Student: The target is a putative bacterial pterin-4-alpha-carbinolamine dehydratase: MATPVVLSNDDIANRLGVNSQWELKDNKLYRRLMFEDFIHAFGFMAQIAMVAEKINHHPEWANVYRTVDIYLTTHDAGGVSEKDFELLAKIEQLIGQP

The starting nanobody, numbered sequentially along its chain, is: EVQLLESGGGEVQPGGSLRLSCAASGFTISSYYTSWYRQAPGKQREWVSYINPRGSTDYAESVKGRFTISRDNAKNTLYLQMSSLRAEDTAVYYCAKLRSGPLVLLTEDAIDVWGQGTLVTVKP

The two are predicted to dock like this:
């Protein structure tokens, strides 16, 4: 499999747009989610895990109680690639955004 | 039309108390998650507290033990009782109706309707 191409910061900003809930933080795509309680946070992470495994691209993330911090990056590319935006789109579908 | 109207803000000394009210119209307040948020100058709006249809409540760690959310279903009104106020509590306080759905998010992108806000100033 060919190494994905690292997107420039300008390309990333254009892809995200000014109204995105994701931001570029520490050279990664970042979003914080807060759920009503731990079980809903953990259940959501399990749904992401299934999607991440199907596309073979996994997030860097942490969960503390109701909060999930998600970072997307492509390690073998050394930055943000199209793979990160693919996973981002799947996460947004799981959230149920219109 | 769904509307939320906050009131009760004002100036208060450190350690003081205030009670915020949020009159709801156009929907039954007890049928939805409803919440308080706040925005300090130069900062992003942050979640403070929610109450759900079952009456369960929860709070951001920074206000837990000092703030109490409640509602009066007969008046269709949400309340936030604030005590032991500190300078860092200075903010515009908003009430909010969360969107319905199987997944409830507290981040502001999940808010269906916002009120216009009421300013709380805790003097230094």
């Amino acid at each position: 499999m060919a190494t994905p191409v690292v997107l420039s910061n300008d390309d990333i900003a254009n892809r995200l747009g000014v109204n995105s809930q994701w931001e570029l933080k520490d050279n990664k795509l970042y979003r914080r989610l807060m759920f009503e309680d731990f079980i809903h946070a953990f259940g959501f992470m399990a749904q992401i895990a299934m999607v991440a495994e199907k596309i073979n691209h996994h997030p860097e993330w942490a969960n503390v109680y109701r909060t999930v911090d998600i970072y997307l990056t492509t390690h073998d590319a050394g930055g943000v690639s199209e793979k990160d935006f693919e996973l981002l789109a799947k996460i947004e579908q799981l959230i149920g955004q219109p | 039309e769904v509307q939320l109207l906050e009131s009760g803000g004002g100036e208060v000394q450190p350690g003081g108390s205030l009670r915020l009210s949020c009159a709801a119209s156009g929907f039954t307040i007890s049928s939805y998650y409803t919440s308080w948020y706040r925005q300090a100058p130069g900062k992003q709006r942050e979640w403070v507290s929610y109450i759900n249809p079952r009456g369960s409540t929860d709070y951001a760690e920074s206000v837990k033990g000092r703030f109490t959310i409640s509602r009066d279903n007969a008046k269709n009104t949400l309340y936030l009782q604030m005590s032991s106020l500190r300078a860092e509590d200075t903010a515009v306080y908003y009430c909010a109706k969360l969107r319905s759905g199987p997944l409830v998010l507290l981040t502001e992108d999940a808010i269906d309707v916002w009120g216009q806000g009421t300013l709380v100033t805790v003097k230094p």

Tutor: Every structure and outcome here is a model's prediction, untested by experiment.

Student: Does replacing Y with H at binder position 33 in CDR1, and Y with K at 50 in CDR2, weaken binding?

Tutor: The parent has no reliable pose, so the tyrosines' contacts are unknown. Yes, it is predicted to. This design cannot be placed reliably either, leaving the cause open.

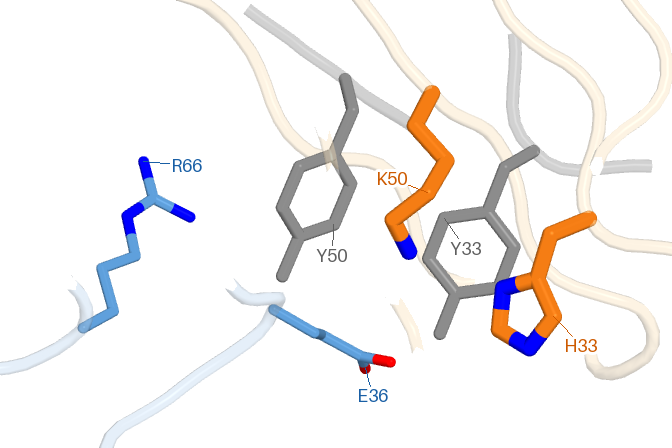
Y to H at 33 and Y to K at 50 by target E36 and R66, with old side chains gray, new ones orange and target residues blue. Dashes in these pictures mark polar contacts in a single prediction; the text counts only contacts that most of the models share.

Student: Is Y to N at 33, with L to V at 103 and V to Y at 104 in CDR3, an upgrade?

Tutor: No, a predicted downgrade. Neither version has trustworthy contacts, and the three replacements cannot be judged separately.

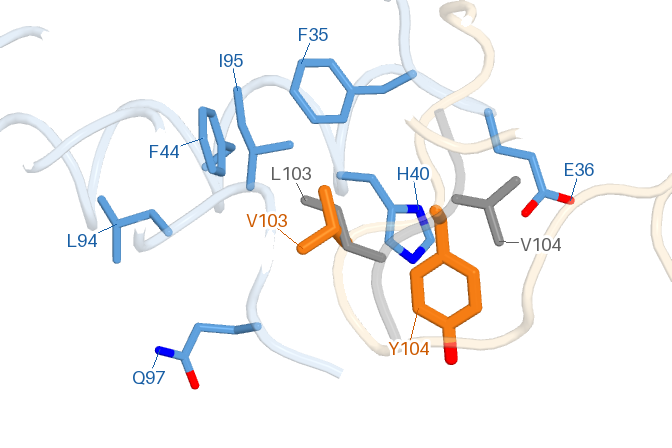
L to V at 103 and V to Y at 104 by target F35, E36, H40 and F44.

Student: Good or bad for binding: R to D at 54 in CDR2, with V to P at 104?

Tutor: Bad, the model suggests. One reverses a charge and the other restricts the backbone, but the pose stays too uncertain to say which matters.

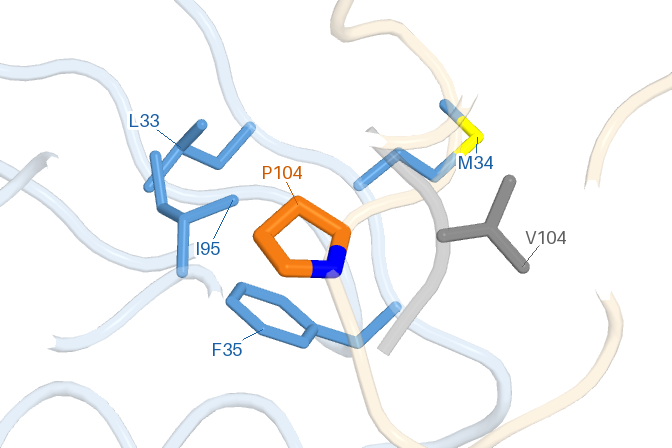
V to P at 104 by target L33, M34, F35 and I95, with the parent overlaid on the new pose.

Student: Should I prioritize D to Q at 58 in CDR2 when choosing which binders to make?

Tutor: No, deprioritize it; predicted binding falls. A negative charge is removed, but there is no dependable interface to explain the loss.

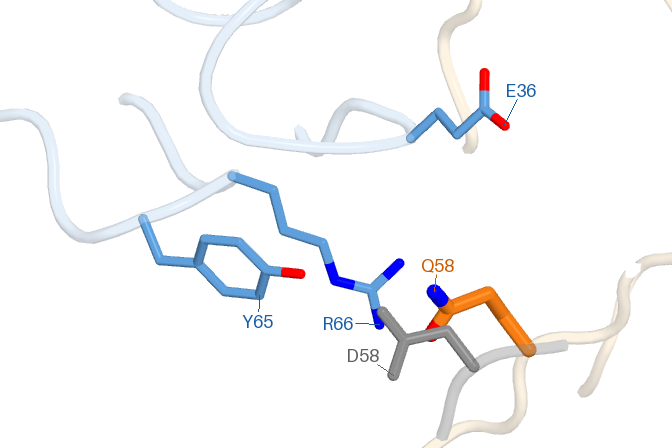
D to Q at 58 by target E36, Y65 and R66.

Student: Does V to P at 104 weaken binding on its own?

Tutor: Yes, in the prediction it does. The binder's placement remains unresolved, and the starting sequence is still the parent.

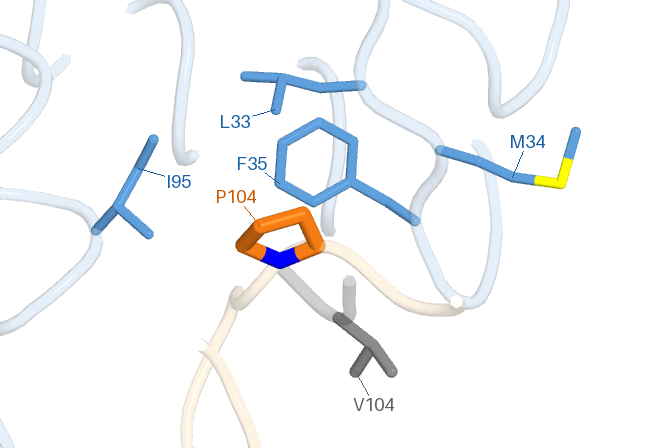
V to P at 104 by target L33, M34, F35 and I95, with the parent superimposed on the new pose.

Student: Is P to R at 102, L to F at 103 and V to G at 104, all in CDR3, an upgrade?

Tutor: Yes, a predicted upgrade, and the new parent. A credible pose appears. Binder F103 rests against target F35, G43, F44, Q47 and L94, G104 forms a backbone hydrogen bond with target E36, and R102 grazes target H40, Q47, L94, Q97 and P98. The aromatic ring may fill this largely hydrophobic patch while a freer backbone lets the loop settle, though no replacement earns the credit alone.

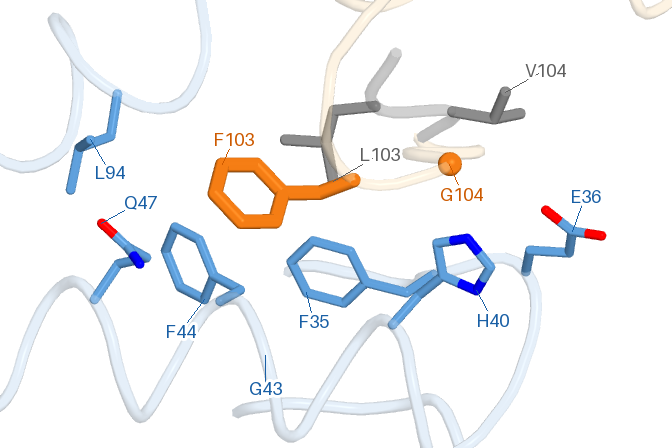
L to F at 103 and V to G at 104 by target F35, E36, F44 and L94.

Student: Binder R102 and G104 make those contacts, while R54 has no lasting partner. Good or bad: R to G at 54, R to P at 102 and G to V at 104?

Tutor: Bad, as modelled. V104 keeps the backbone bond and leans on target E36 and H40, and binder R99 gains a bond to target I95's backbone. However, P102 no longer reaches target Q47 or L94, and F103 also loses L94, suggesting a less well seated loop.

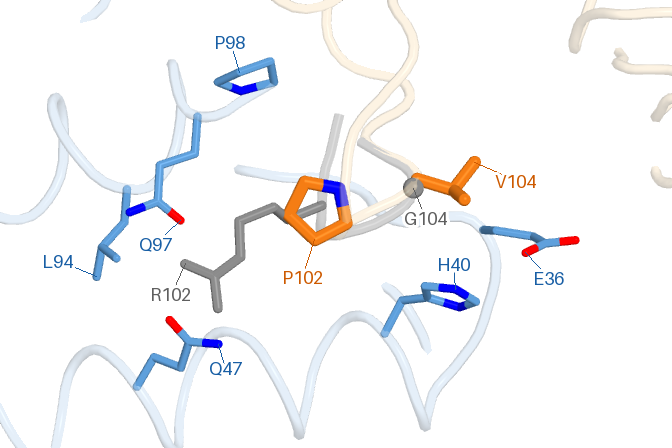
G to V at 104 and R to P at 102 by target E36, H40, Q47 and L94.

Student: Binder Y50 hydrogen-bonds to target E36, G101 brushes target Q97 and P98, and D109 forms a salt bridge with target R31, close to E92. Should I prioritize Y to A at 50, G to P at 101 and D to E at 109?

Tutor: No, predicted binding falls sharply, and the pose becomes unreliable. Removing the tyrosine ring, stiffening CDR3 or lengthening the acid could each contribute.

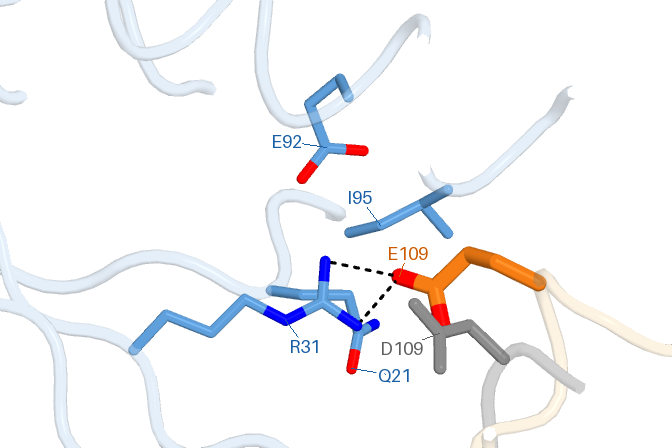
D to E at 109 by target Q21, R31, E92 and I95.

Student: Does D to N at 109 alone, changing target R31's partner, weaken binding?

Tutor: Yes, greatly, in the model, and no reliable pose remains. Asparagine is similar in size but neutral, so the salt bridge probably outweighs any repulsion from target E92.

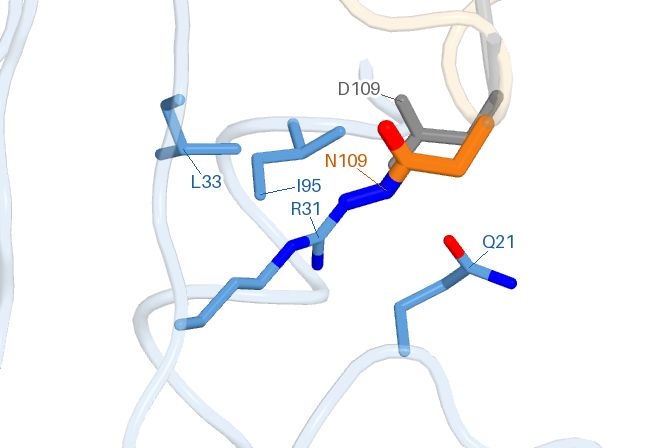
D to N at 109 by target Q21, R31, L33 and I95.

Student: Binder S56 in CDR2 has no consistent contact, and S100 in CDR3 just reaches target P98. Is S to R at 56 with S to P at 100 an upgrade?

Tutor: Yes, a computed upgrade, and both carry forward. R56 forms salt bridges with target E36 and D37, while P100 still only grazes P98. Binder Y50 loses its hydrogen bond to E36. Matching two acids with a positive charge is the likeliest benefit, but the proline's share is unknown.

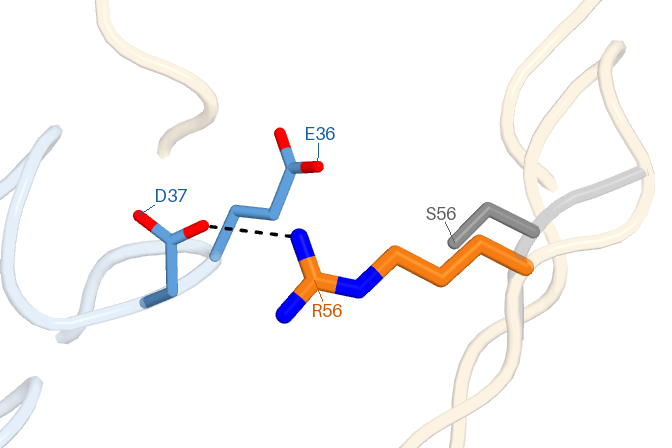
S to R at 56 by target E36 and D37.

Student: In this parent, binder R102 hydrogen-bonds to target Q97. Good or bad: R to L at 102?

Tutor: Bad for predicted binding. Leucine only skims target H40, Q97 and P98. Its side chain cannot donate a hydrogen bond, and it seems to find little packing in exchange.

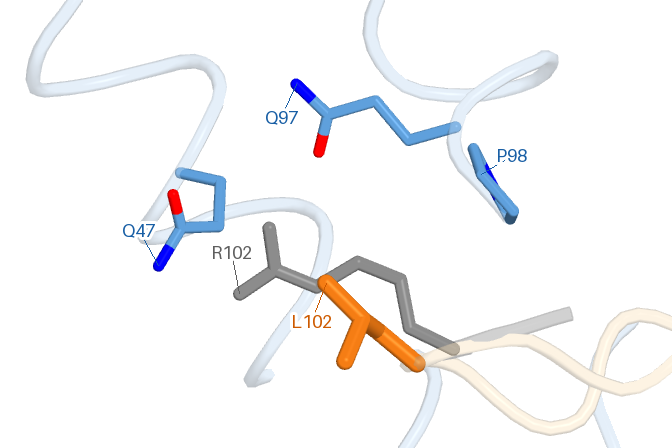
R to L at 102 by target Q47, Q97 and P98.

Student: Binder G101 lightly contacts target Q97 and P98. Should I prioritize G to T at 101?

Tutor: Yes, prioritize it; predicted binding rises greatly, and this becomes the parent. T101 itself adds only a glancing contact with target I95. Elsewhere, binder N52 bonds to target E36, R56 lies against target D37, and R99 bonds to target G96's backbone, though L105 leaves target L33. Threonine is less flexible than glycine and may steady the loop in a shape that helps these other contacts.

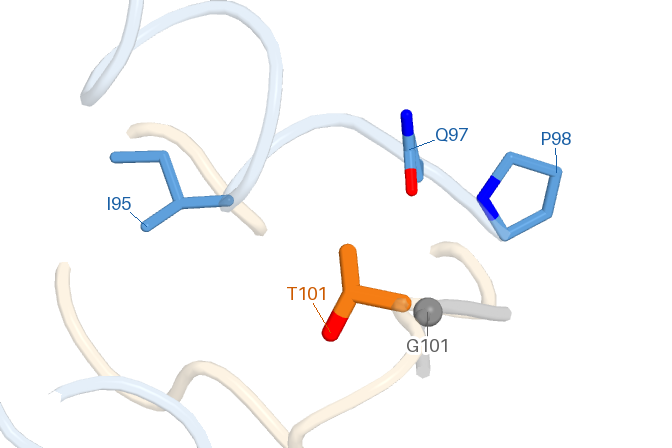
G to T at 101 by target I95, Q97 and P98.

Student: Binder R56 pairs with target E36 and D37, R102 holds target Q97 through backbone and side chain, and G104 bonds to E36's backbone. Does R to S at 56, R to L at 102 and G to P at 104 weaken binding?

Tutor: Yes, the expected loss is large. S56 loses the salt bridges and P104 the backbone bond, while L102 keeps only its backbone bond and packing with Q97. Added packing by binder L105 and L106 apparently cannot repay those polar losses.

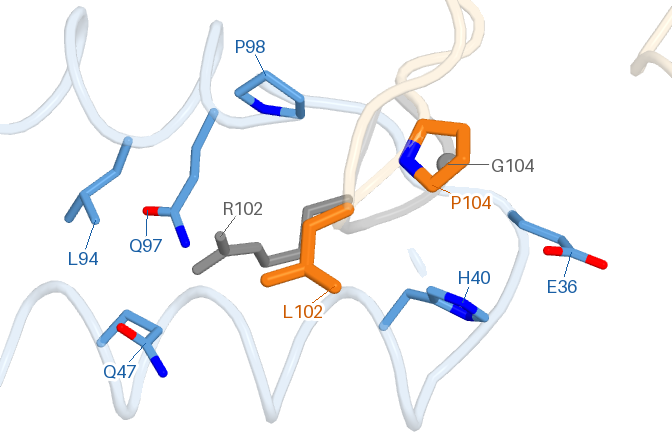
R to L at 102 and G to P at 104 by target E36, H40 and Q97.

Student: Binder N52 in CDR2 hydrogen-bonds to target E36. Is N to Y at 52 an upgrade?

Tutor: No, a steep predicted downgrade. Y52 bonds to target R66 and E36's backbone, but binder Y50 switches from that backbone to R66, and framework W47 loses target M34 and R66. The larger ring seems to rearrange its neighbours, so new hydrogen bonds need not mean progress.

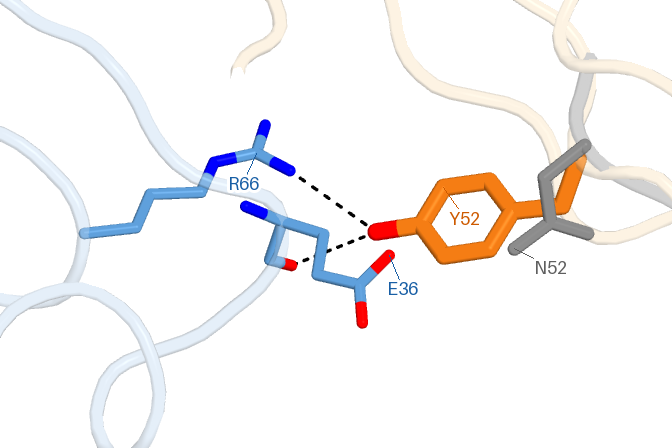
N to Y at 52 by target E36 and R66, with the parent overlaid on the new pose.

Student: Binder P100 grazes target Q97 and P98, R102 holds Q97, and L105 rests on target F35 and I95. Good or bad: P to E at 100, R to P at 102 and L to I at 105?

Tutor: Very bad, by prediction. I105 keeps both partners, but E100 has none, P102 gives up the bonds to Q97, and binder F103 loses target H40 and L94. Proline lacks both a backbone NH and arginine's polar tip, making it a plausible, unproven cause.

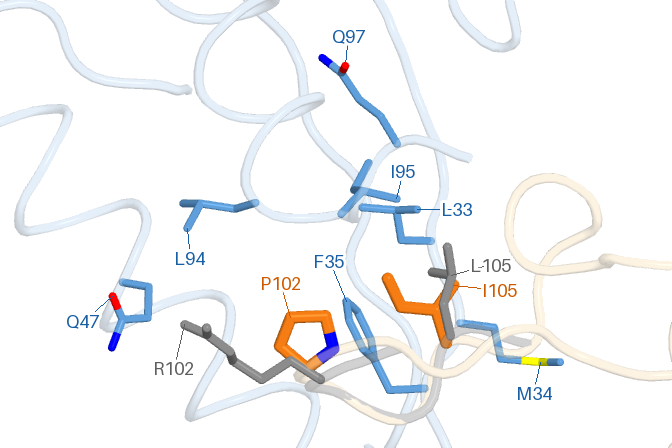
L to I at 105 and R to P at 102 by target F35, L94, I95 and Q97.

Student: Binder F103 contacts target F35, H40, G43, F44, Q47 and L94, with its neighbours bonded to target Q97 and E36. Should I prioritize R to L at 102, F to L at 103 and G to P at 104?

Tutor: No, deprioritize it; modelled binding drops steeply. Both neighbours keep their backbone bonds, but L103 reaches only F35, F44 and L94, and binder Y50 and N52 lose their bonds to E36. Leucine may underfill the patch, although its effect is not isolated.

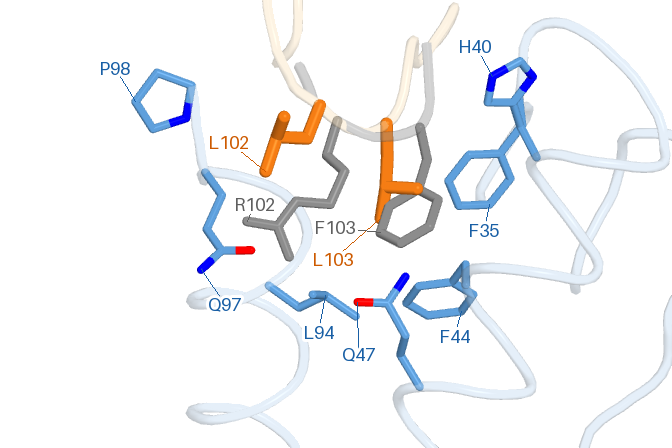
F to L at 103 and R to L at 102 by target F35, F44, L94 and Q97.

Student: Does N to G at 52, removing a side chain bonded to target E36, weaken binding?

Tutor: Yes, severely, the model says. G52 makes no lasting contact, binder Y33 loses its bond to E36, and W47 again leaves target M34 and R66. With both larger and smaller residues faring badly, asparagine's particular size and polarity probably help organize this region.

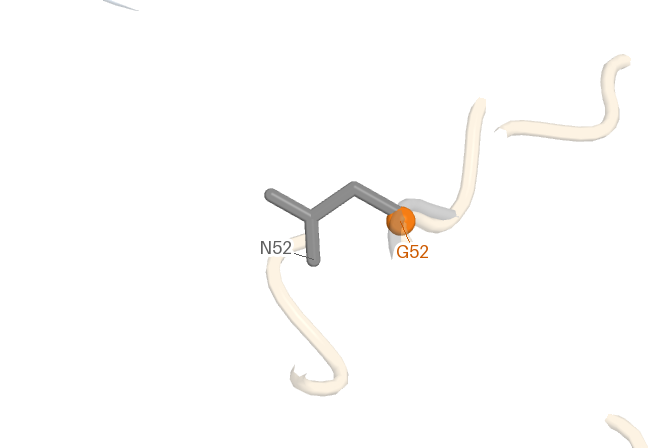
N to G at 52, with the parent overlaid on the new pose and no target residue near enough to draw.

Student: Binder R54, and L98 and A110 in CDR3, have no stable target contacts. Is R to D at 54, L to R at 98 and A to G at 110 an upgrade?

Tutor: No, a major computed downgrade. R98 gains a salt bridge with target E36, but binder Y50 and N52 lose their bonds to it, and R56 loses its packing against target D37. The new arginine may compete for an acid that is already well partnered, though the other replacements could also matter.

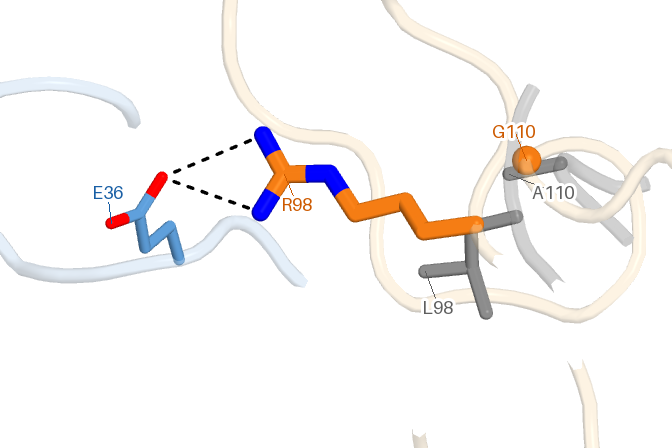
L to R at 98 and A to G at 110, with target E36.

Student: Binder R99 bonds to target G96's backbone and R102 to target Q97, while L106 pairs backbones with target M34 and lies along M34, F35 and E36. Good or bad: R to Q at 99, R to H at 102 and L to W at 106?

Tutor: Very bad for predicted binding, with no dependable pose left. Shorter side chains might miss their partners, or tryptophan might crowd the target strand, but there are no contacts to settle it.

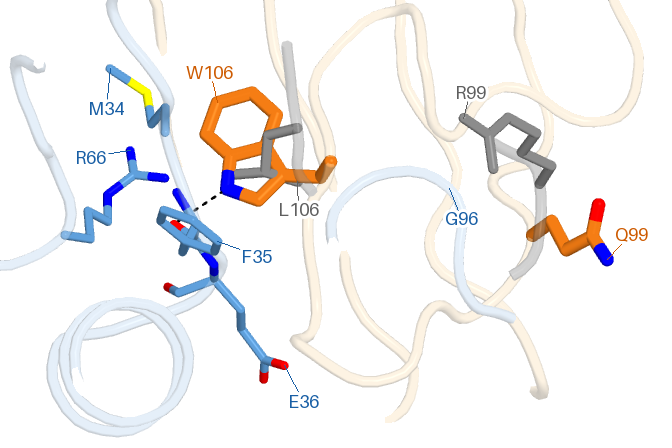
L to W at 106 and R to Q at 99 by target M34, F35, E36, R66 and G96.

Student: Which design is best overall?

Tutor: The parent carrying R56, P100, T101, R102, F103 and G104 has a confidently modelled interface and is predicted to bind far better than the start: EVQLLESGGGEVQPGGSLRLSCAASGFTISSYYTSWYRQAPGKQREWVSYINPRGRTDYAESVKGRFTISRDNAKNTLYLQMSSLRAEDTAVYYCAKLRPTRFGLLTEDAIDVWGQGTLVTVKP

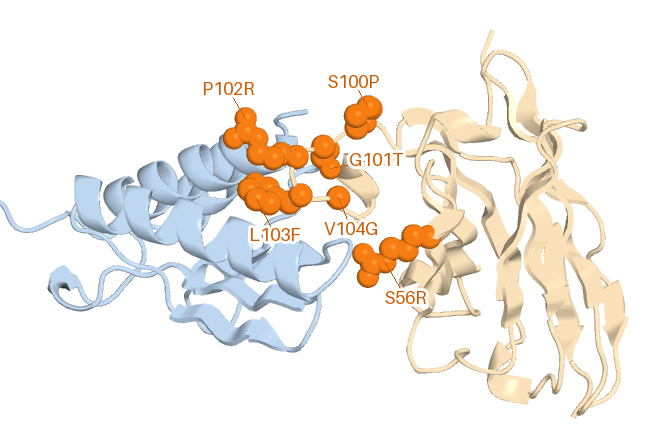
The final complex, with the target pale blue, the binder pale orange and the replaced side chains as orange spheres.

Student: What does this target want from a binder?

Tutor: The predictions favor a CDR3 with a hydrophobic centre: aromatic F103 against target F35, F44 and L94, and aliphatic L105 against target F35 and I95. Binder G104 and L106 add backbone bonds to target E36 and M34. Around these, they favor arginines at 99 and 102 for target G96 and Q97, threonine over glycine at 101, and aspartate at 109 for target R31.

They also favor surrounding target E36 with hydrogen bonds from binder Y33, Y50 and N52, plus a positive R56 that also reaches target D37. Binder W47 and acidic D58 meet target R66.

They disfavor neutralizing binder D109, leucine at 102, and tyrosine or glycine at 52. Shrinking F103, putting proline at 102 or 104, or adding arginine at 98 also looks risky, though that evidence comes mostly from combined replacements.